# Design review: a minibinder for a Pseudomonadota sensor protein

The target was a sensor protein from Pseudomonadota, possibly a single domain of it.

Target sequence: MAHHHHHHMGTLEAQTQGPGSMSFRVIEREPRAQRVALQLVAIVKLTRTALLYSDPDLRRALLQDLESNEGVRVYPREKTDKFKLQPDESVNRLIEHDIRSRLGDDTVIAQSVNDIPGVWISFKIDDDDYWVALDRDQLDTVTG

Starting binder: GIQKELKKELYKRIKELEKKIGDDDKDKVPAFVAPVKYILSDFDDGEFFVFILRIALAFLKYFLKKK

All structures and binding effects described here were computed, and none was measured.

## The helical face around target Ala42 and Leu46

Round 1 introduced I39L, and predicted binding was stronger. In the binder's second helix, Ile39 had rested against target Ala42 and Leu46, whereas leucine touched only Ala42. Binder Phe59 reached target Tyr53, while Ile55 left target Leu66. Leucine's greater preference for helices may have helped. This became the working design.

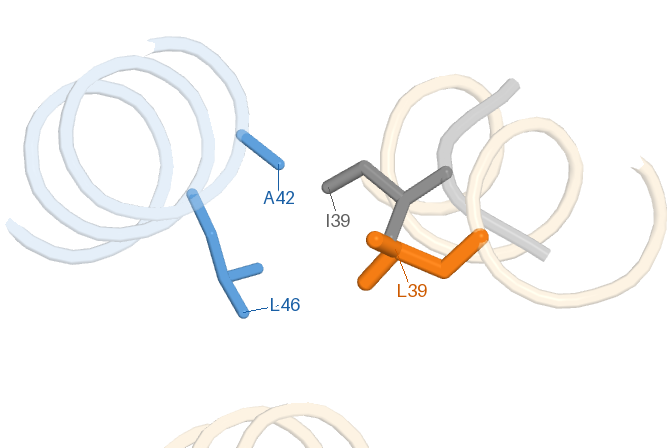
I39L beside target Ala42 and Leu46, with the old side chain gray, the new one orange and target residues blue. Only one of the repeated predictions is pictured each time, with dashes for its possible hydrogen bonds; the discussion ignores those that don't recur across predictions.

Round 2 combined A31H/I52L/F63M for a predicted gain, and all were carried forward. In the third helix, position 52 shifted from target Ile43 and Leu46 to Ala42 and Ile43, remaining on nonpolar surface. His31 lay against target Tyr53 as alanine had, and Met63 only grazed Tyr53 and Ser54. Binder Lys66 lost a salt bridge to target Asp55. No single replacement could be credited.

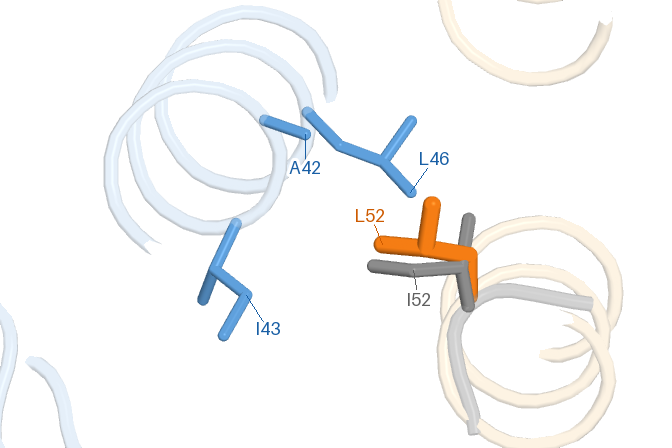
I52L with target Ala42, Ile43 and Leu46.

## The binder's third helix and outlying positions

Round 3 tried F59L/Y62K, and the modelled interface deteriorated sharply. Phe59 had covered target Thr49, Ala50 and Tyr53. Tyr62 had lain across target Ala61, Leu62 and Asp65, hydrogen-bonding to the aspartate. With both rings gone, the binder could not be placed reliably, so the pair was discarded.

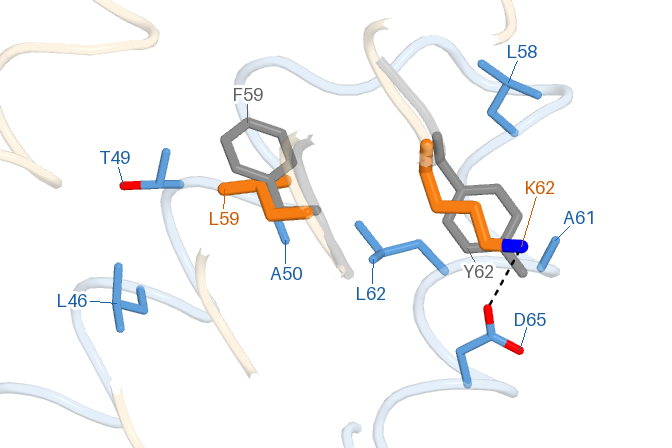
F59L/Y62K among target Leu46, Thr49, Ala50, Leu58, Ala61, Leu62 and Asp65.

In round 4, F48V made predicted binding much weaker. Near the start of the third helix, Phe48 had spanned target Gln39, Ala42, Ile43 and Val142, with a backbone hydrogen bond to Val142. Valine kept no lasting contact, probably because it was too short. Binder Phe49 met Gln39 and Val142 instead, but this did not compensate, and Phe48 stayed.

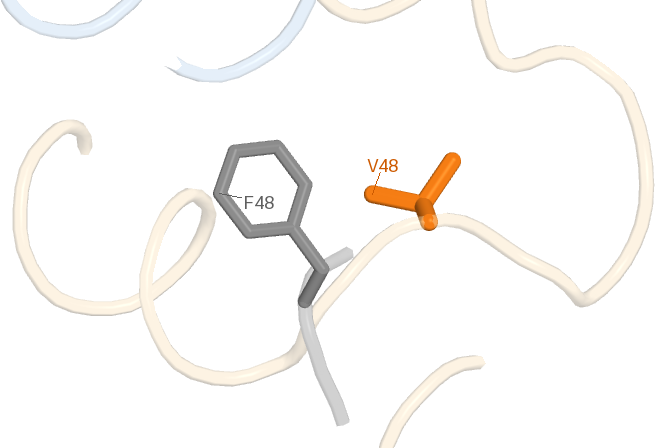
F48V, with the old binder laid onto the new pose and no target residue close enough to draw.

Round 5, D25R, left predicted binding essentially unchanged. Neither side chain at this second-helix position engaged the target consistently, so the reversed charge apparently had little to act on. It was not adopted.

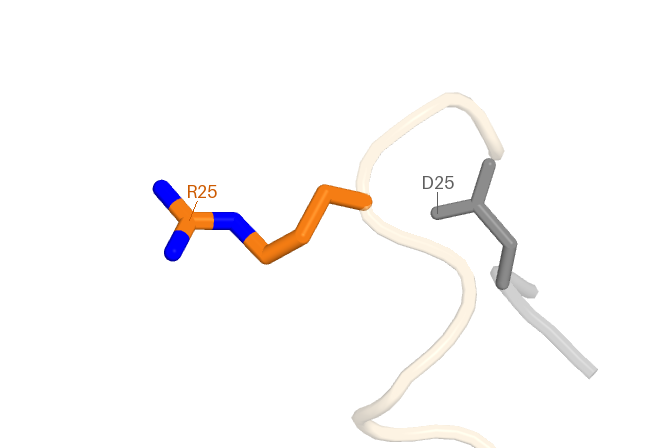
D25R, with the old binder superimposed on the new pose and no target residue near enough to show.

Round 6 paired I55T/Y62W, which was computed to be unfavorable. Ile55 had sat among target Leu46, Leu66 and Val72, while the smaller, more polar threonine touched Ile43 and Val72. Tryptophan retained target Ala61 and Leu62 but lost the hydrogen bond to Asp65. The whole binder also shifted. Either replacement could have been responsible, and neither was kept.

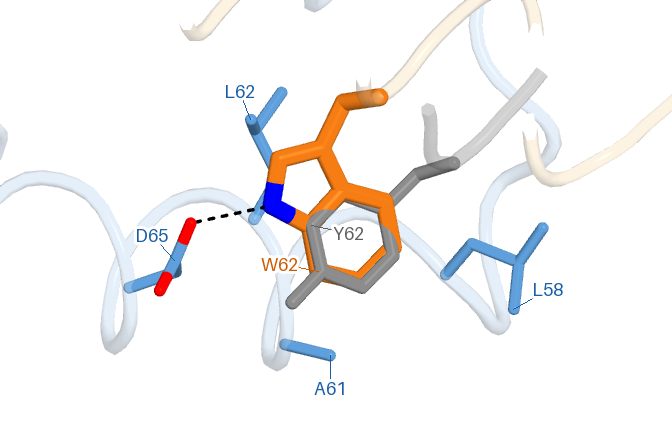
Y62W near target Leu58, Ala61, Leu62 and Asp65.

D45W, in round 7, brought a large predicted loss and was dropped. Asp45, in the loop before the third helix, had made no persistent target contact, yet tryptophan left the complex without a dependable pose. The contacts did not explain this, though a bulky ring might have disturbed the loop.

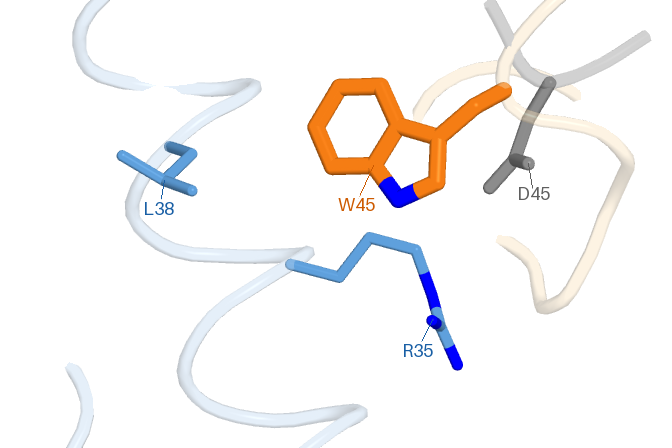
D45W near target Arg35 and Leu38.

## Target Tyr53 and the surface around Ile43

With H31W in round 8, the modelled interface was about as good as before. Histidine had leaned on target Tyr53, while tryptophan merely brushed it, and binder Phe48 added a contact with target Thr143. The larger ring offered no evident advantage, so His31 remained.

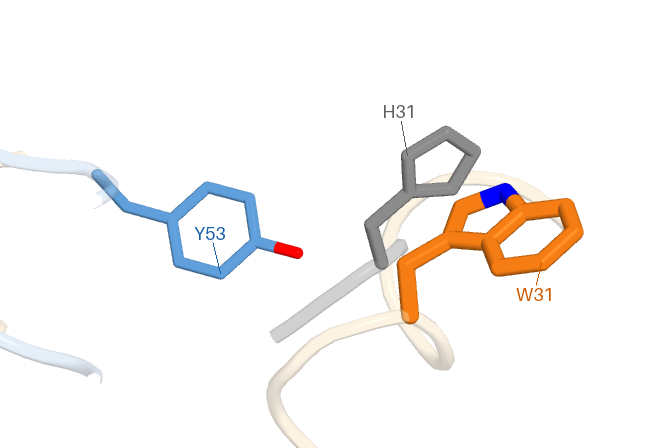
H31W next to target Tyr53.

Round 9 tested L52Q, and predicted binding was far weaker. Leu52 had fitted against target Ala42 and Ile43, but glutamine yielded no trustworthy placement of the binder. An amide was probably costly to bury on this nonpolar patch, which had accommodated both isoleucine and leucine. Leu52 was retained.

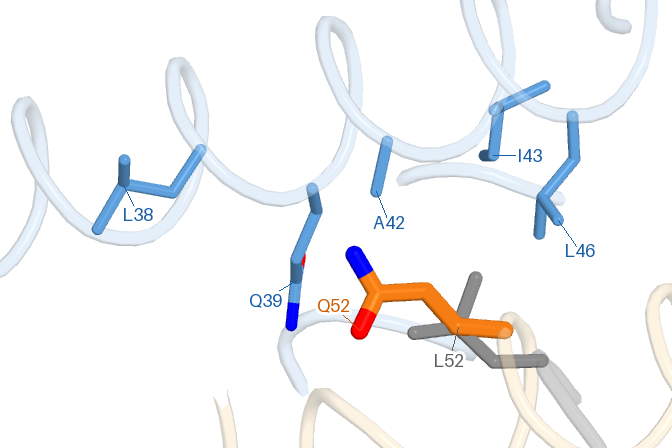
L52Q facing target Leu38, Gln39, Ala42, Ile43 and Leu46.

In round 10, P35E/D45S/F51L improved the modelled interface and entered the working design. Glu35 reached target Thr49, where proline had held no regular contact, and removing proline may have steadied the second helix. Ser45, like aspartate, stayed off the target. Phe51 had touched target Ile43, Glu70, Val72, Leu134 and Val142, whereas leucine kept only Ile43. The gain belonged to the combination, and it came despite this narrower contact.

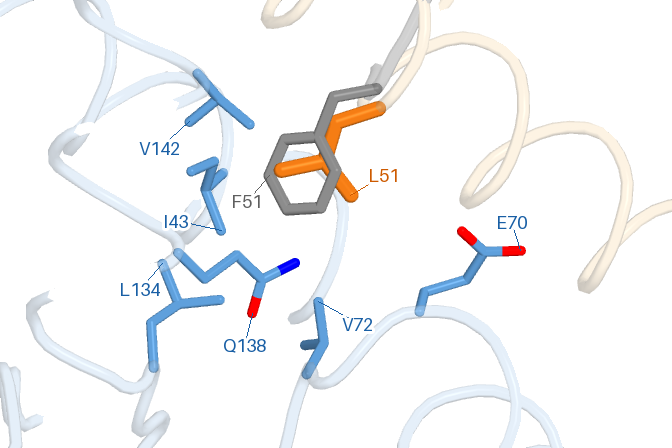
F51L with target Ile43, Glu70, Val72, Leu134, Gln138 and Val142.

## Along the third helix, from target Asp65 to Gln138

Round 11, L57M, was computed to be unfavorable and was set aside. Neither residue held a target contact, so the interface gave no explanation. The more flexible methionine may have supported the binder's own fold less well.

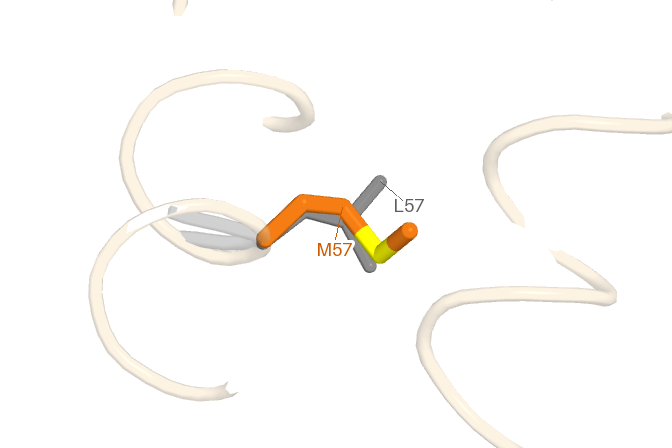
L57M, with no target residue close enough to draw.

Round 12 made Y62K alone, and the predicted loss was large. Tyrosine had covered target Leu58, Ala61 and Leu62 and hydrogen-bonded to Asp65. Lysine kept Ala61 and Leu62 and formed a salt bridge with Asp65, but binder Lys61 lost its own bridge to that residue. The likely result was one charge pair exchanged for another at the cost of an aromatic ring. Tyr62 stayed.

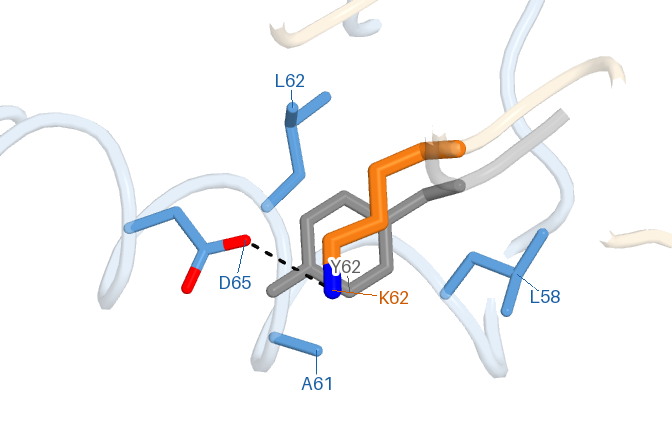
Y62K beside target Leu58, Ala61, Leu62 and Asp65.

L51R followed in round 13, and the modelled interface deteriorated greatly. Arginine gave up leucine's contact with target Ile43 and hydrogen-bonded to target Gln138 and the backbone of Glu70. Binder Phe48 also lost its backbone bond to target Val142. The new bonds probably could not repay the cost of bringing a charge into largely nonpolar surroundings, and Leu51 was kept.

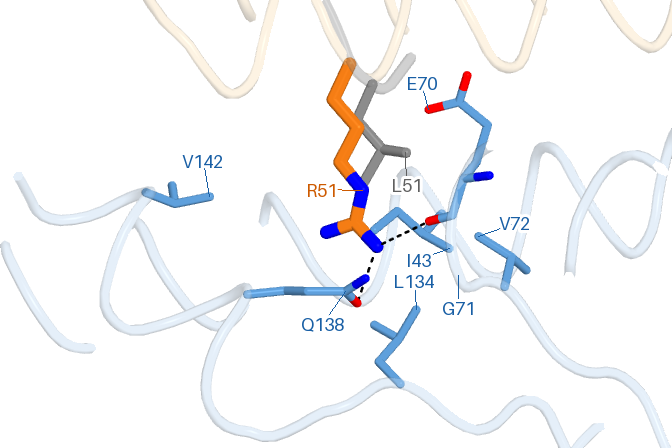
L51R among target Ile43, Glu70, Gly71, Val72, Leu134, Gln138 and Val142.

## Target Tyr53, Asp65 and the segment from Asp137 to Val142

Round 14 introduced F32V, which made predicted binding stronger and was carried forward. Phe32 had lain against target Leu46, Thr49 and Ala50, while valine met Tyr53. Binder His31 gained a hydrogen bond to Tyr53 and Phe59 picked up Thr49, although contacts with Ala42 and Ile43 thinned. The smaller side chain may have let its neighbors settle more comfortably.

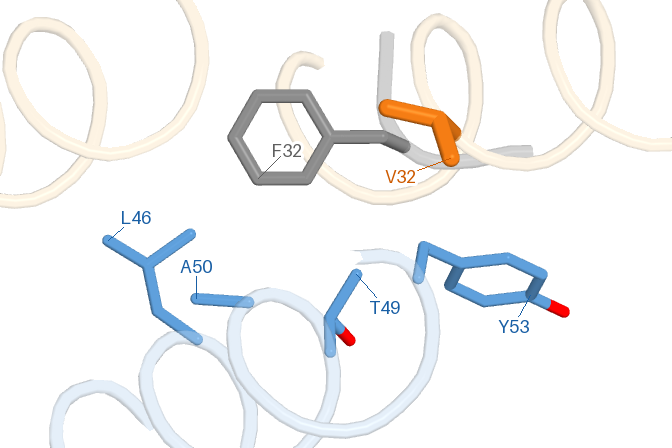
F32V with target Leu46, Thr49, Ala50 and Tyr53.

Round 15 repeated Y62K on the updated working design, and predicted binding was again much weaker. This time lysine touched all of tyrosine's partners, as well as target Leu58, and formed a salt bridge with Asp65. However, binder Lys61 again lost its bridge, and Phe48 lost its backbone bond to target Val142. Reaching the same residues apparently did not substitute for tyrosine's ring and hydroxyl, and the replacement was rejected.

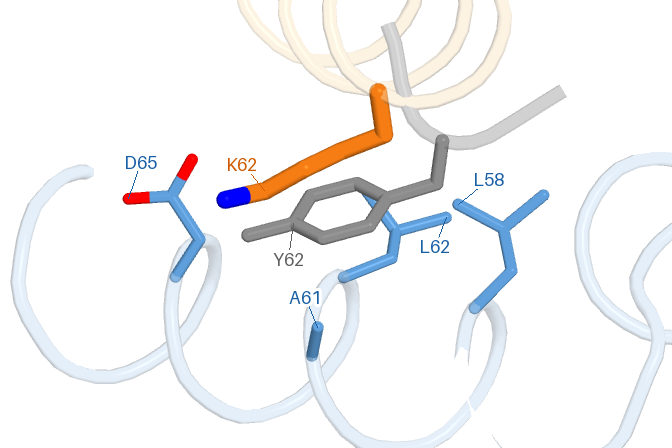
Y62K on the updated binder, with target Leu58, Ala61, Leu62 and Asp65.

In round 16, E47K/K66A was computed to be favorable, and both were adopted. Glu47 had touched target Val142, whereas lysine hydrogen-bonded to the backbone of Asp137. Binder Phe48 left Val142 for Leu139 and a backbone hydrogen bond to Asp140. At the other end of the helix, Ala66 stayed against target Asp55. A positive charge plausibly suited the acidic segment near position 47, but neither replacement was tested alone.

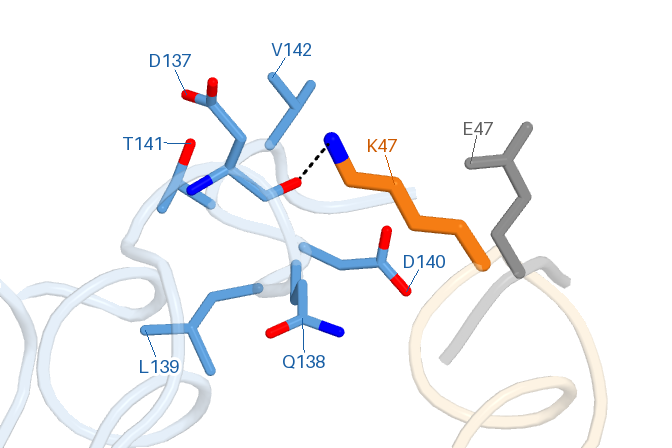
E47K alongside target Asp137, Gln138, Leu139, Asp140, Thr141 and Val142.

## The second helix near target Leu46

Round 17 tried V36A, which gave a large predicted loss and was not kept. Valine had only skimmed target Leu46, alanine made no sustained contact, and binder Leu51 lost target Val72. These small changes hardly explained the size of the effect. Val36 may have helped hold the binder's helices in position.

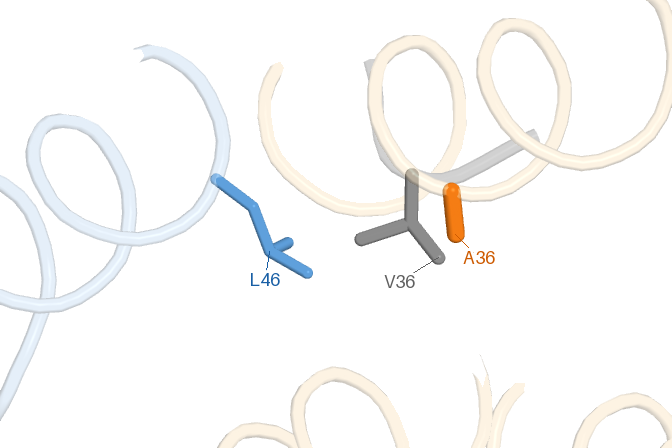
V36A near target Leu46.

## What this target wants from a binder

The best design came from round 16, and its predicted binding was far stronger than that of the start, with a confidently modelled interface. It carried A31H/F32V/P35E/I39L/D45S/E47K/F51L/I52L/F63M/K66A.

Final binder: GIQKELKKELYKRIKELEKKIGDDDKDKVPHVVAEVKYLLSDFDSGKFFVLLLRIALAFLKYMLKAK

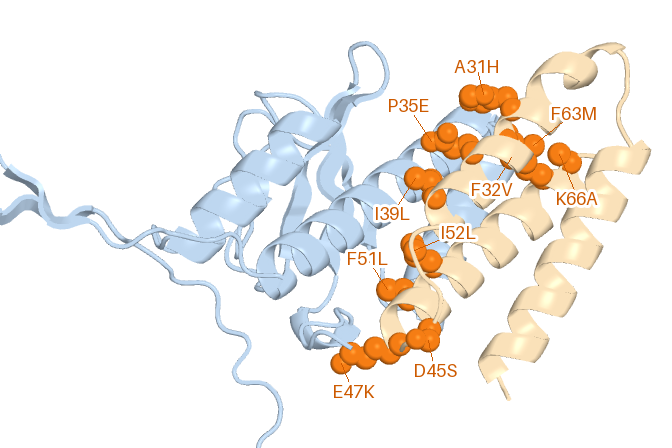
The whole final complex, with the target pale blue, the binder pale orange and side chains that differ from the start as orange spheres.

The predictions favored a hydrophobic center. Binder Phe48 covered target Gln39, Ile43 and Leu139, with Leu52 on Ala42 and Ile43, Leu39 on Lys45 and Leu46, and a nonpolar residue at 51 near Val72. Ile55 and Phe59 extended this surface toward target Leu66 and Tyr53, although they were only ever replaced alongside Tyr62.

Toward the edges, the predictions favored Tyr62, lying on target Ala61 and Leu62 and sharing Asp65 with binder Lys61. Near target Tyr53, valine at 32 did better than phenylalanine, with His31 supplying a hydrogen bond. Glu35 and Lys47 belonged to favorable combinations, but their individual value remained unknown.

The predictions argued against shrinking Phe48, placing glutamine at 52 or arginine at 51, and exchanging Tyr62 for lysine, even where new hydrogen bonds or salt bridges appeared. They also disfavored alanine at 36, tryptophan at 45 and methionine at 57, so a position with little or no target contact was not necessarily free to change.